# Tuning a nanobody against the molybdopterin synthase sulfur carrier subunit

The target is the sulfur carrier subunit of molybdopterin synthase, a small protein that delivers sulfur during molybdenum cofactor biosynthesis. The site spans a strand, the following loop and a neighbouring helix, with leucines bordered by charged side chains.

Target sequence: MLDVKYFGAVAEKTKVDGETLAISNLSLQELVDELEQKYDLSSLSYSIAVNQKMVQDTNSYMLMSNDVVALLPPFAGG

Starting nanobody: QVQLQESGGGLVQAGGSLRLSCAVSGIRIRFSTMYWYRQAPGKQRELVAIIDGDDDTEYADSAKGRFTISRDNTKNTVYLQMDNLKPEDTAVYYCNAEYFTDEYWGQGTQVTVSS

In silico complex, binder last:
Amino acid sequence: MLDVKYFGAVAEKTKVDGETLAISNLSLQELVDELEQKYDLSSLSYSIAVNQKMVQDTNSYMLMSNDVVALLPPFAGG
Amino acid sequence: QVQLQESGGGLVQAGGSLRLSCAVSGIRIRFSTMYWYRQAPGKQRELVAIIDGDDDTEYADSAKGRFTISRDNTKNTVYLQMDNLKPEDTAVYYCNAEYFTDEYWGQGTQVTVSS
Repeated sequence: MLDVKYFGAVAEKTKVDGETLAISNLSLQELVDELEQKYDLSSLSYSIAVNQKMVQDTNSYMLMSNDVVALLPPFAGG
Repeated sequence: QVQLQESGGGLVQAGGSLRLSCAVSGIRIRFSTMYWYRQAPGKQRELVAIIDGDDDTEYADSAKGRFTISRDNTKNTVYLQMDNLKPEDTAVYYCNAEYFTDEYWGQGTQVTVSS
């Protein structure tokens, strides 16, 4: 089981605040690719956290059961 | 658009076998929980088998030991292998997909098991 959570501008595109997937054998990049295709997110700037820890390299991050993936819009101050 | 198309049904003698297929387009079943249901005339639709995105499976008691759900993510297709068929397995069999928060149904395929 994976939990996915959407915030700010991301949640406005998904029309939901999150969802649960009955899947755990995939890389973070695979999940991100599918979410971008499903919700048309490729035009948005956002960051990804897994279990409240930011992840930069989505290609090498392997998701585990009960992971929580958050798609976070950018914060001001940058 | 998402489409689920069942095939492989037909008439078979008791004790025989059939393999049902559910070809899916518009979504990737890799990210789906896939279900087989059946509905006999005059009866409520009942769950037969489940396969989730990790290939974990569950079966109704009536199907255990005789039916096997599987999938091929490359072909985006789910299967139900039905062995040792009985007349009480006669029903319309439906494929169902749970993809994120969305749900999709096929039109069904008729399975008739003669004694």

All structures and binding outcomes here are computed, not measured. Numbering is sequential along each chain and follows no antibody scheme.

Initially, the binder's Phe31 (CDR1) and Phe100 (CDR3) lie against the target's leucines, while CDR2 follows the target's loop from Ala22 to Asn25. Each step modifies the incumbent, meaning the best design so far.

## The CDR2 edge and the phenylalanines

Step 1 changes Asp54 to Glu in CDR2. Binding-wise, the variant is predicted to be about unchanged. Aspartate hydrogen-bonds to the target's Ser24 and Asn25, whereas the longer glutamate bonds to the backbone at Met1 and Ala22. The trade looks roughly even, and the incumbent keeps Asp54.

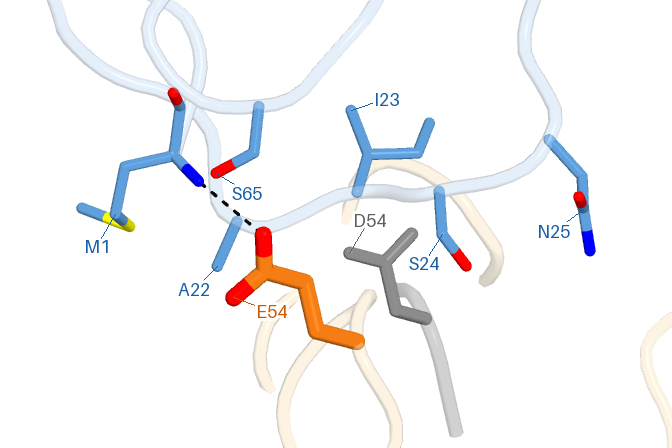
Asp54 to Glu, with the old side chain gray, the new one orange, and target residues including Met1, Ala22 and Ser24 blue. Here and below, any dashes link polar atoms that lie close in one sampled model; the discussion ignores those that don't recur across predictions.

Step 2, Phe31 to Ile: a far worse predicted binder. The ring rests against the target's Leu26, Leu31 and Glu34, but with isoleucine no reliable binding arrangement emerges. A shorter, branched side chain probably cannot span that patch, however hydrophobic it is.

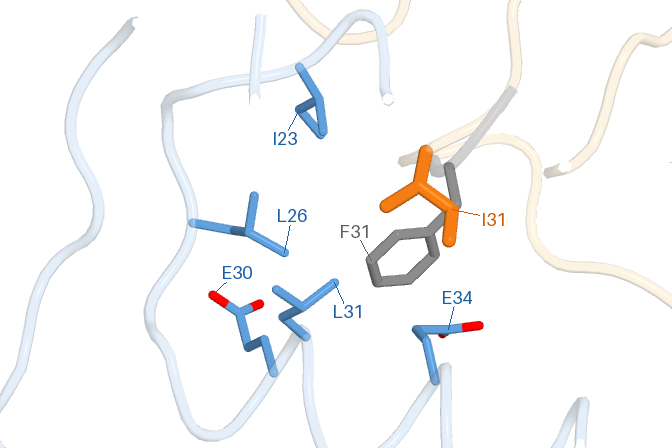
Phe31 to Ile, beside target Leu26, Leu31 and Glu34.

For step 3, Arg30 to Thr with Phe100 to Lys, modelled binding is much lower. Arg30, in CDR1, touches the target's Ile23 and bonds to the Asn25 backbone, while Phe100 nestles among Glu19, Leu21, Glu34, Leu35 and Lys38. The variant cannot be placed with confidence. Putting a charge between leucines is a plausible cost, though either substitution could be responsible.

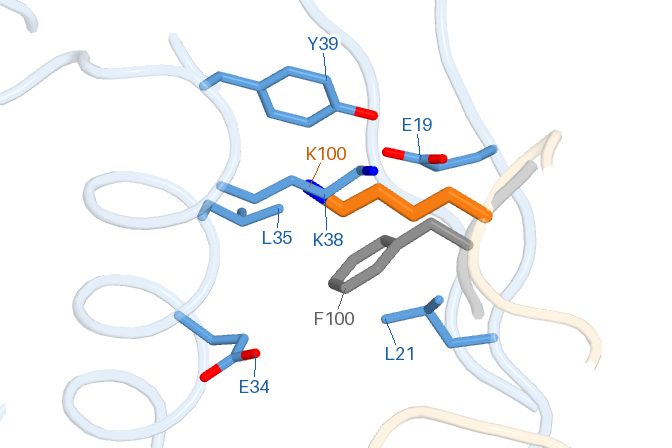
Phe100 to Lys, overlaid on the earlier design's pose near target Leu21, Leu35 and Lys38.

## CDR3 and the target's helices

Step 4 changes Thr101 to Gln in CDR3, and I'd call it a predicted winner for binding. Threonine contacts only the target's Glu19. Glutamine reaches farther, hydrogen-bonding to Tyr39 and the Thr14 backbone while lying against Val16 and Tyr39. An amide on a longer stalk seems to suit this partly polar corner. The binder's Asp54 loses its bond to the target's Asn25 backbone, but the variant becomes the incumbent.

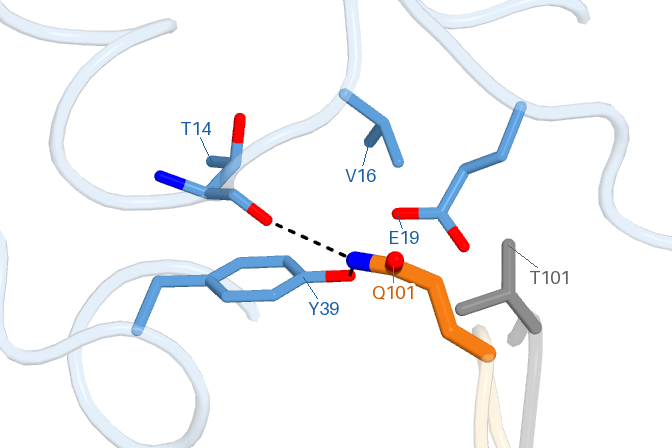
Thr101 to Gln, among target Thr14, Val16, Glu19 and Tyr39.

In step 5, it would seem that Arg28 to Trp with Tyr99 to Gly leaves predicted affinity far lower. Both original residues hold the target's Glu34, Arg28 by a salt bridge and Tyr99 by a hydrogen bond, and the tyrosine also leans on Lys38. No convincing complex forms in the model, perhaps because two holds on the helix go at once.

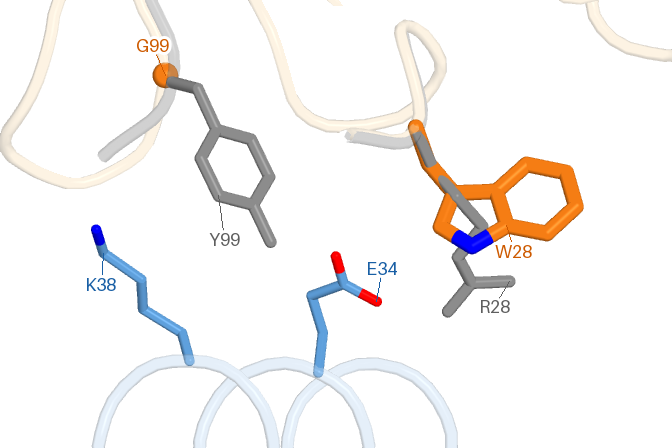
Arg28 to Trp and Tyr99 to Gly, overlaid on the earlier design's pose by target Glu34 and Lys38.

## Around the target's Ala22 and Glu34

For step 6, Gly53 to Ile in CDR2, the computed strength of binding shrinks sharply. Glycine makes a backbone-to-backbone hydrogen bond with the target's Ala22, and the variant has no dependable pose. Such a close approach probably leaves little room for a side chain.

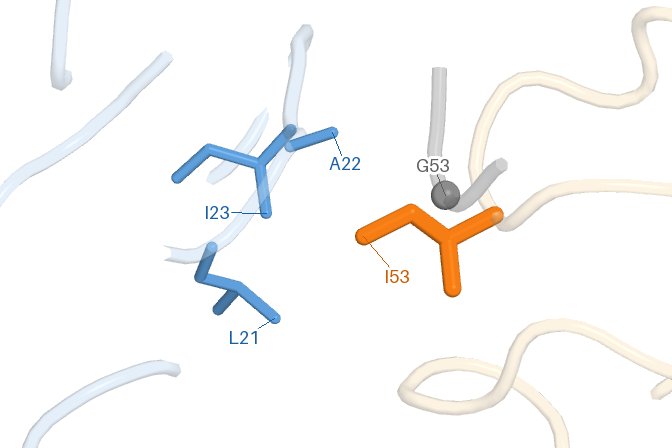
Gly53 to Ile, next to target Leu21, Ala22 and Ile23.

Step 7 combines Thr33 to Ile in CDR1 with Phe100 to Leu. Binding-wise, the variant is predicted to be impaired. Isoleucine sits against the target's Ala22, which threonine only grazes. Leucine keeps contact with Glu19, Leu21 and Lys38 but loses Glu34 and Leu35. I suspect the emptier pocket, although the pair cannot separate the two effects.

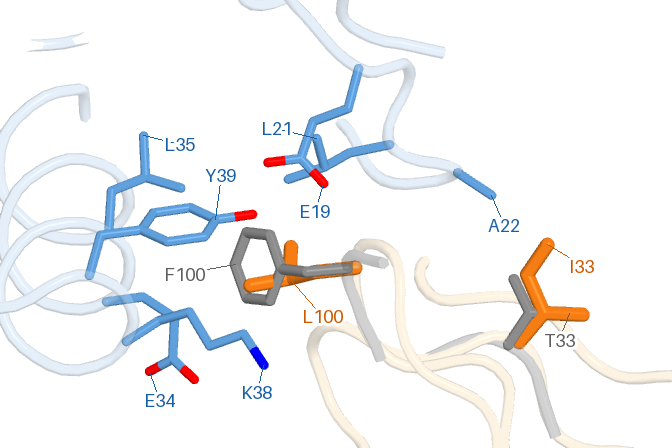
Phe100 to Leu and Thr33 to Ile, with target residues including Leu21, Ala22, Glu34 and Leu35.

Step 8, Tyr99 to Trp: a worse binder by prediction. Tryptophan keeps both the hydrogen bond to the target's Glu34 and the packing against Glu34 and Lys38, so the contacts don't explain the loss.

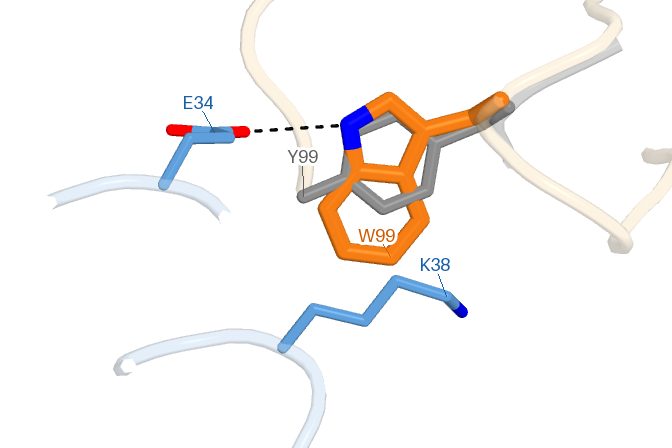
Tyr99 to Trp, beside target Glu34 and Lys38.

For step 9, Thr33 to Pro, expected binding is lower. Either residue merely brushes the target's Ala22. Elsewhere, the binder's Phe31 trades the target's Ile23 for Glu30, and Asp54 recovers its bond to the Asn25 backbone. Proline's constrained backbone may be shifting CDR1 unhelpfully.

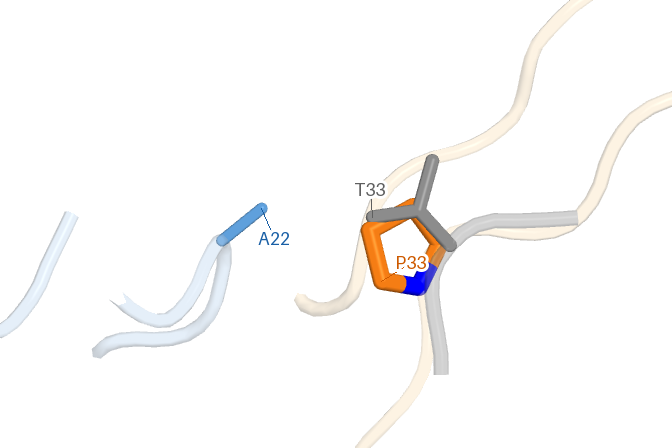
Thr33 to Pro, near target Ala22.

Step 10 pairs Arg28 to Asn with Glu98 to Lys, and on the prediction I'd call it a winner. Position 28 swaps its salt bridge with the target's Glu34 for a hydrogen bond. Position 98, in CDR3, has no lasting target contact before or after.

Nearby, the binder's Arg30 gains a salt bridge to the target's Glu30 and contact with Ile23, while Phe31 settles against Leu31. CDR1 may be seating better, or lysine may suit this acidic target at a distance; neither substitution is tested alone. Both join Gln101 in the incumbent.

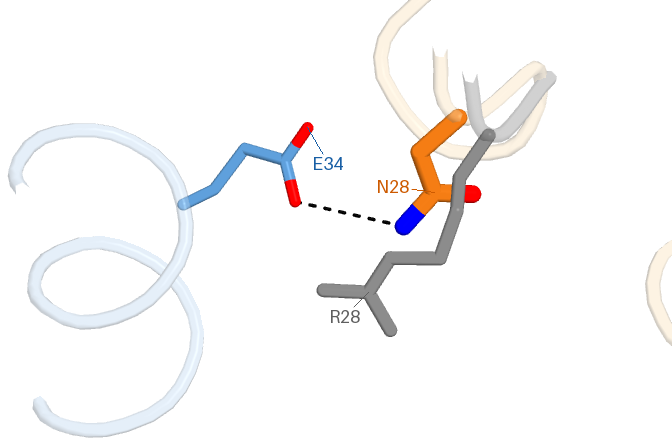
Arg28 to Asn, facing target Glu34.

## The target's loop and the interface rim

In step 11, Arg30 to Ile with Asp54 to Trp seems to leave computed affinity far lower. Arg30 bonds to the target's Glu30 and Asn25, and Asp54 to both backbone and side chain of Ser24 and Asn25. The variant finds no trustworthy placement, plausibly because two largely hydrophobic residues cannot rebuild that polar network.

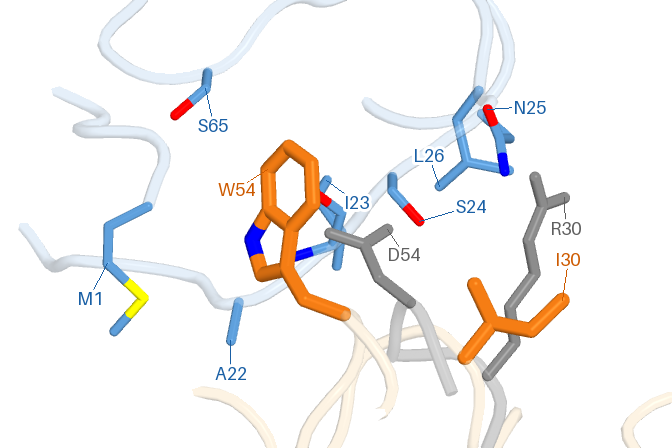
Asp54 to Trp and Arg30 to Ile, around target Ile23, Ser24 and Asn25.

For step 12, Asp52 to Gly with Gln101 to Asn, the predicted strength of binding shrinks. Glycine gives up most of the aspartate's contact with the target's Ala22. Asparagine, one carbon shorter than glutamine, engages Glu19 but misses Thr14, Val16 and Tyr39. Reach may matter as much as the amide, though the CDR2 substitution could contribute.

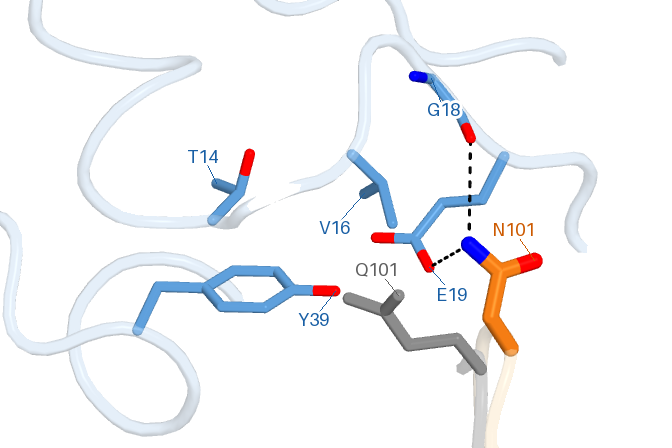
Gln101 to Asn, among target Thr14, Val16, Glu19 and Tyr39.

Step 13 changes Gly53 to Asn. Binding-wise, the modelled variant is severely impaired. Asparagine touches the target's Ile23 and bonds to the Ser24 backbone, but the Ala22 backbone bond disappears, and the binder's Arg30 and Phe31 both lose packing. As with isoleucine, a side chain here appears to disturb the fit.

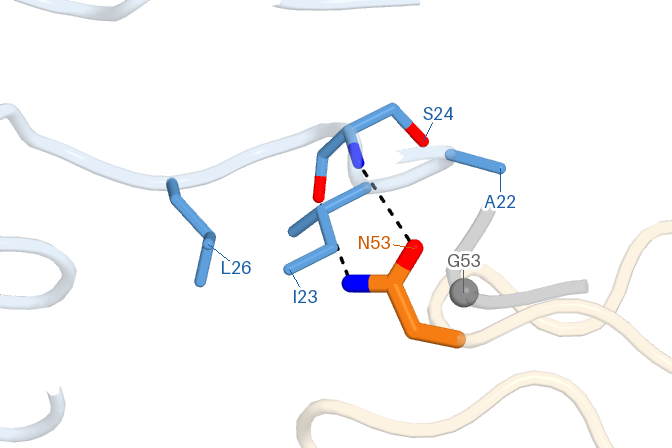
Gly53 to Asn, by target Ala22, Ile23, Ser24 and Leu26.

Step 14, Phe31 to Met: a worse predicted binder. Methionine holds on to the target's Leu26 and Glu34 but drops Ile23 and Leu31. A flexible chain probably covers this patch less fully than a flat ring.

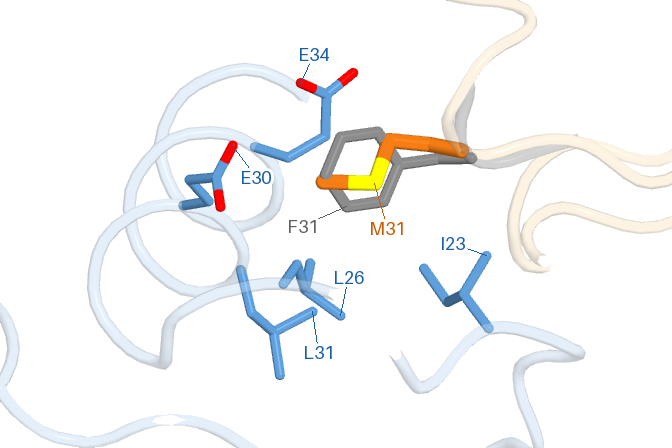
Phe31 to Met, with target Ile23, Leu26, Leu31 and Glu34.

For step 15, Asp55 to Ser with Gln101 to Tyr, computed binding is lower. Neither residue at CDR2 position 55 keeps contact with the target. Tyrosine lies against the target's Val16 and Glu19 and bonds to the Gly18 backbone, but lacks glutamine's bonds to Thr14 and Tyr39. That loss is the likelier cause, though it isn't isolated.

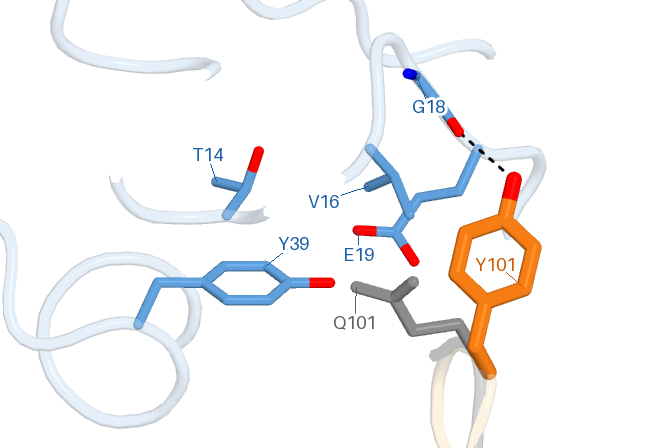
Gln101 to Tyr, near target Val16, Gly18, Glu19 and Tyr39.

In step 16, it would seem that Gln101 to Val leaves predicted affinity lower. Valine retains contact with the target's Val16 and the bond from its own backbone to Glu19, but its side chain cannot hydrogen-bond. This single substitution supports the idea that reaching Thr14 and Tyr39 is what makes glutamine useful.

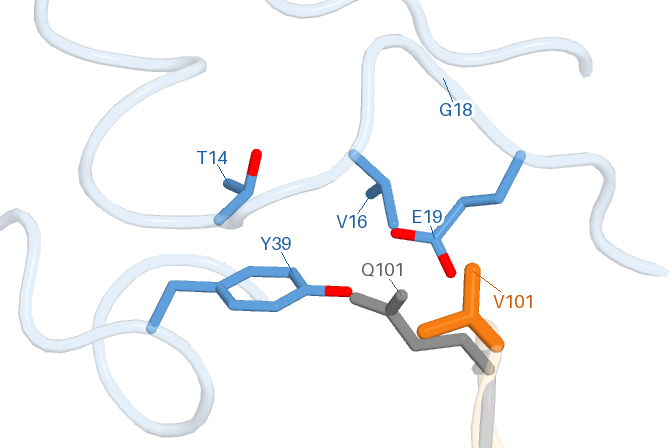
Gln101 to Val, among target Thr14, Val16, Glu19 and Tyr39.

## The helix face and the leucine pocket

Step 17 combines Asn28 to Ile with Phe100 to Lys, and I'd call it a heavy loser for predicted binding. Isoleucine cannot make asparagine's hydrogen bond to the target's Glu34, and lysine again replaces the ring beside Leu21 and Leu35. With no credible pose, I can't divide the blame.

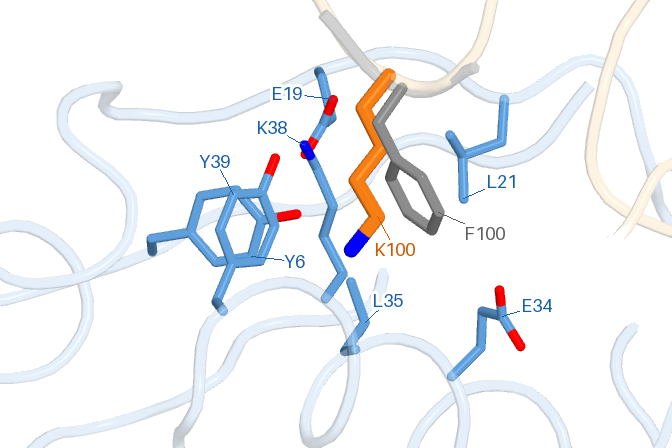
Phe100 to Lys, overlaid on the earlier design's pose near target Leu21, Glu34 and Leu35.

For step 18, Asn28 to Tyr, the expected strength of binding shrinks greatly. The hydrogen bond to the target's Glu34 gives way to a glancing touch, and the binder's Phe31 loses the target's Leu31. The bulky ring may unsettle CDR1.

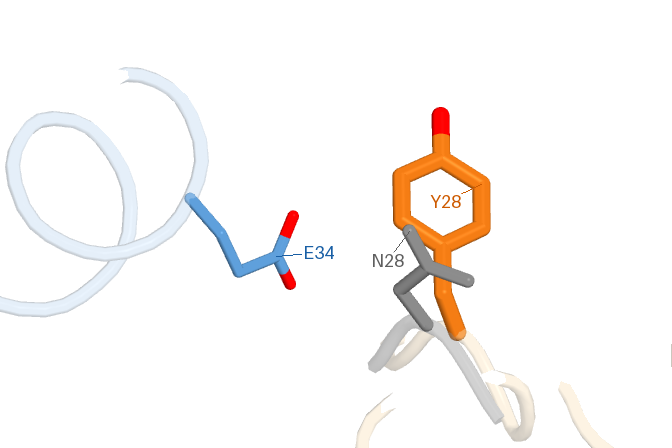
Asn28 to Tyr, beside target Glu34.

Step 19 pairs Tyr99 to Lys with Phe100 to Arg. Binding-wise, the variant is predicted to be badly impaired. Both rings that lay against the target's Glu34 and Lys38 are gone, and no well-defined complex results. Positive charge apparently cannot replace their packing, even with glutamates nearby.

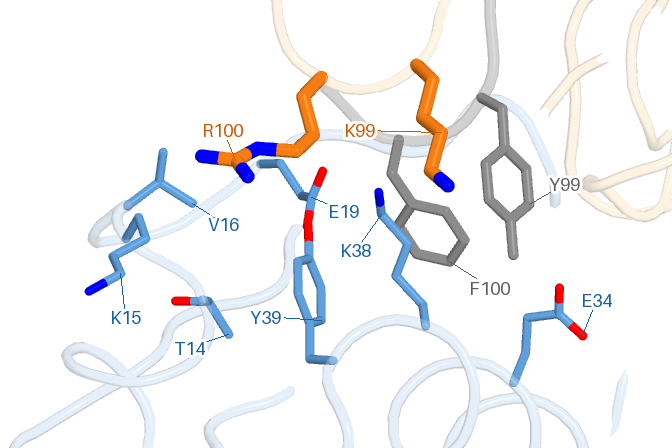
Phe100 to Arg and Tyr99 to Lys, overlaid on the earlier design's pose near target Glu19, Glu34 and Lys38.

## The whole interface

The best design is the incumbent from step 10, carrying Arg28 to Asn, Glu98 to Lys and Thr101 to Gln. It is predicted to bind far better than the start, with moderate confidence in the modelled interface.

Final nanobody: QVQLQESGGGLVQAGGSLRLSCAVSGINIRFSTMYWYRQAPGKQRELVAIIDGDDDTEYADSAKGRFTISRDNTKNTVYLQMDNLKPEDTAVYYCNAKYFQDEYWGQGTQVTVSS

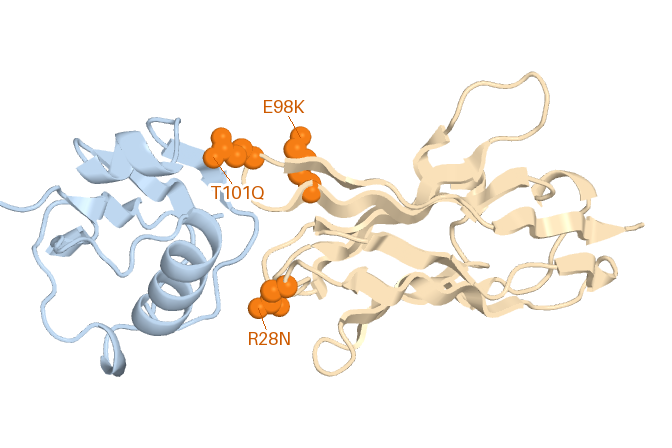
The final complex, with the target pale blue, the binder pale orange and side chains that differ from the start as orange spheres.

The predictions favor an aromatic core, with the binder's Phe31 and Phe100 on the target's leucines and Tyr99 against Glu34 and Lys38. They also favor glycine at 53, whose backbone pairs with the target's Ala22, and glutamine at 101, long and polar enough to bond with Thr14 and Tyr39.

Around that core, the favored design is polar. Its Asn28, Arg30 and Asp102 meet the target's Glu34, Glu30 and Lys38 respectively, although Asn28 is supported only in company with Lys98. At binder position 54, aspartate and glutamate do about equally well.

The predictions argue against non-aromatic replacements at 31, added bulk at 53, tyrosine at 28, proline at 33 and tryptophan at 99. I'd also avoid positive charge at 100: it appears only in paired substitutions, but every such variant is predicted to bind far worse.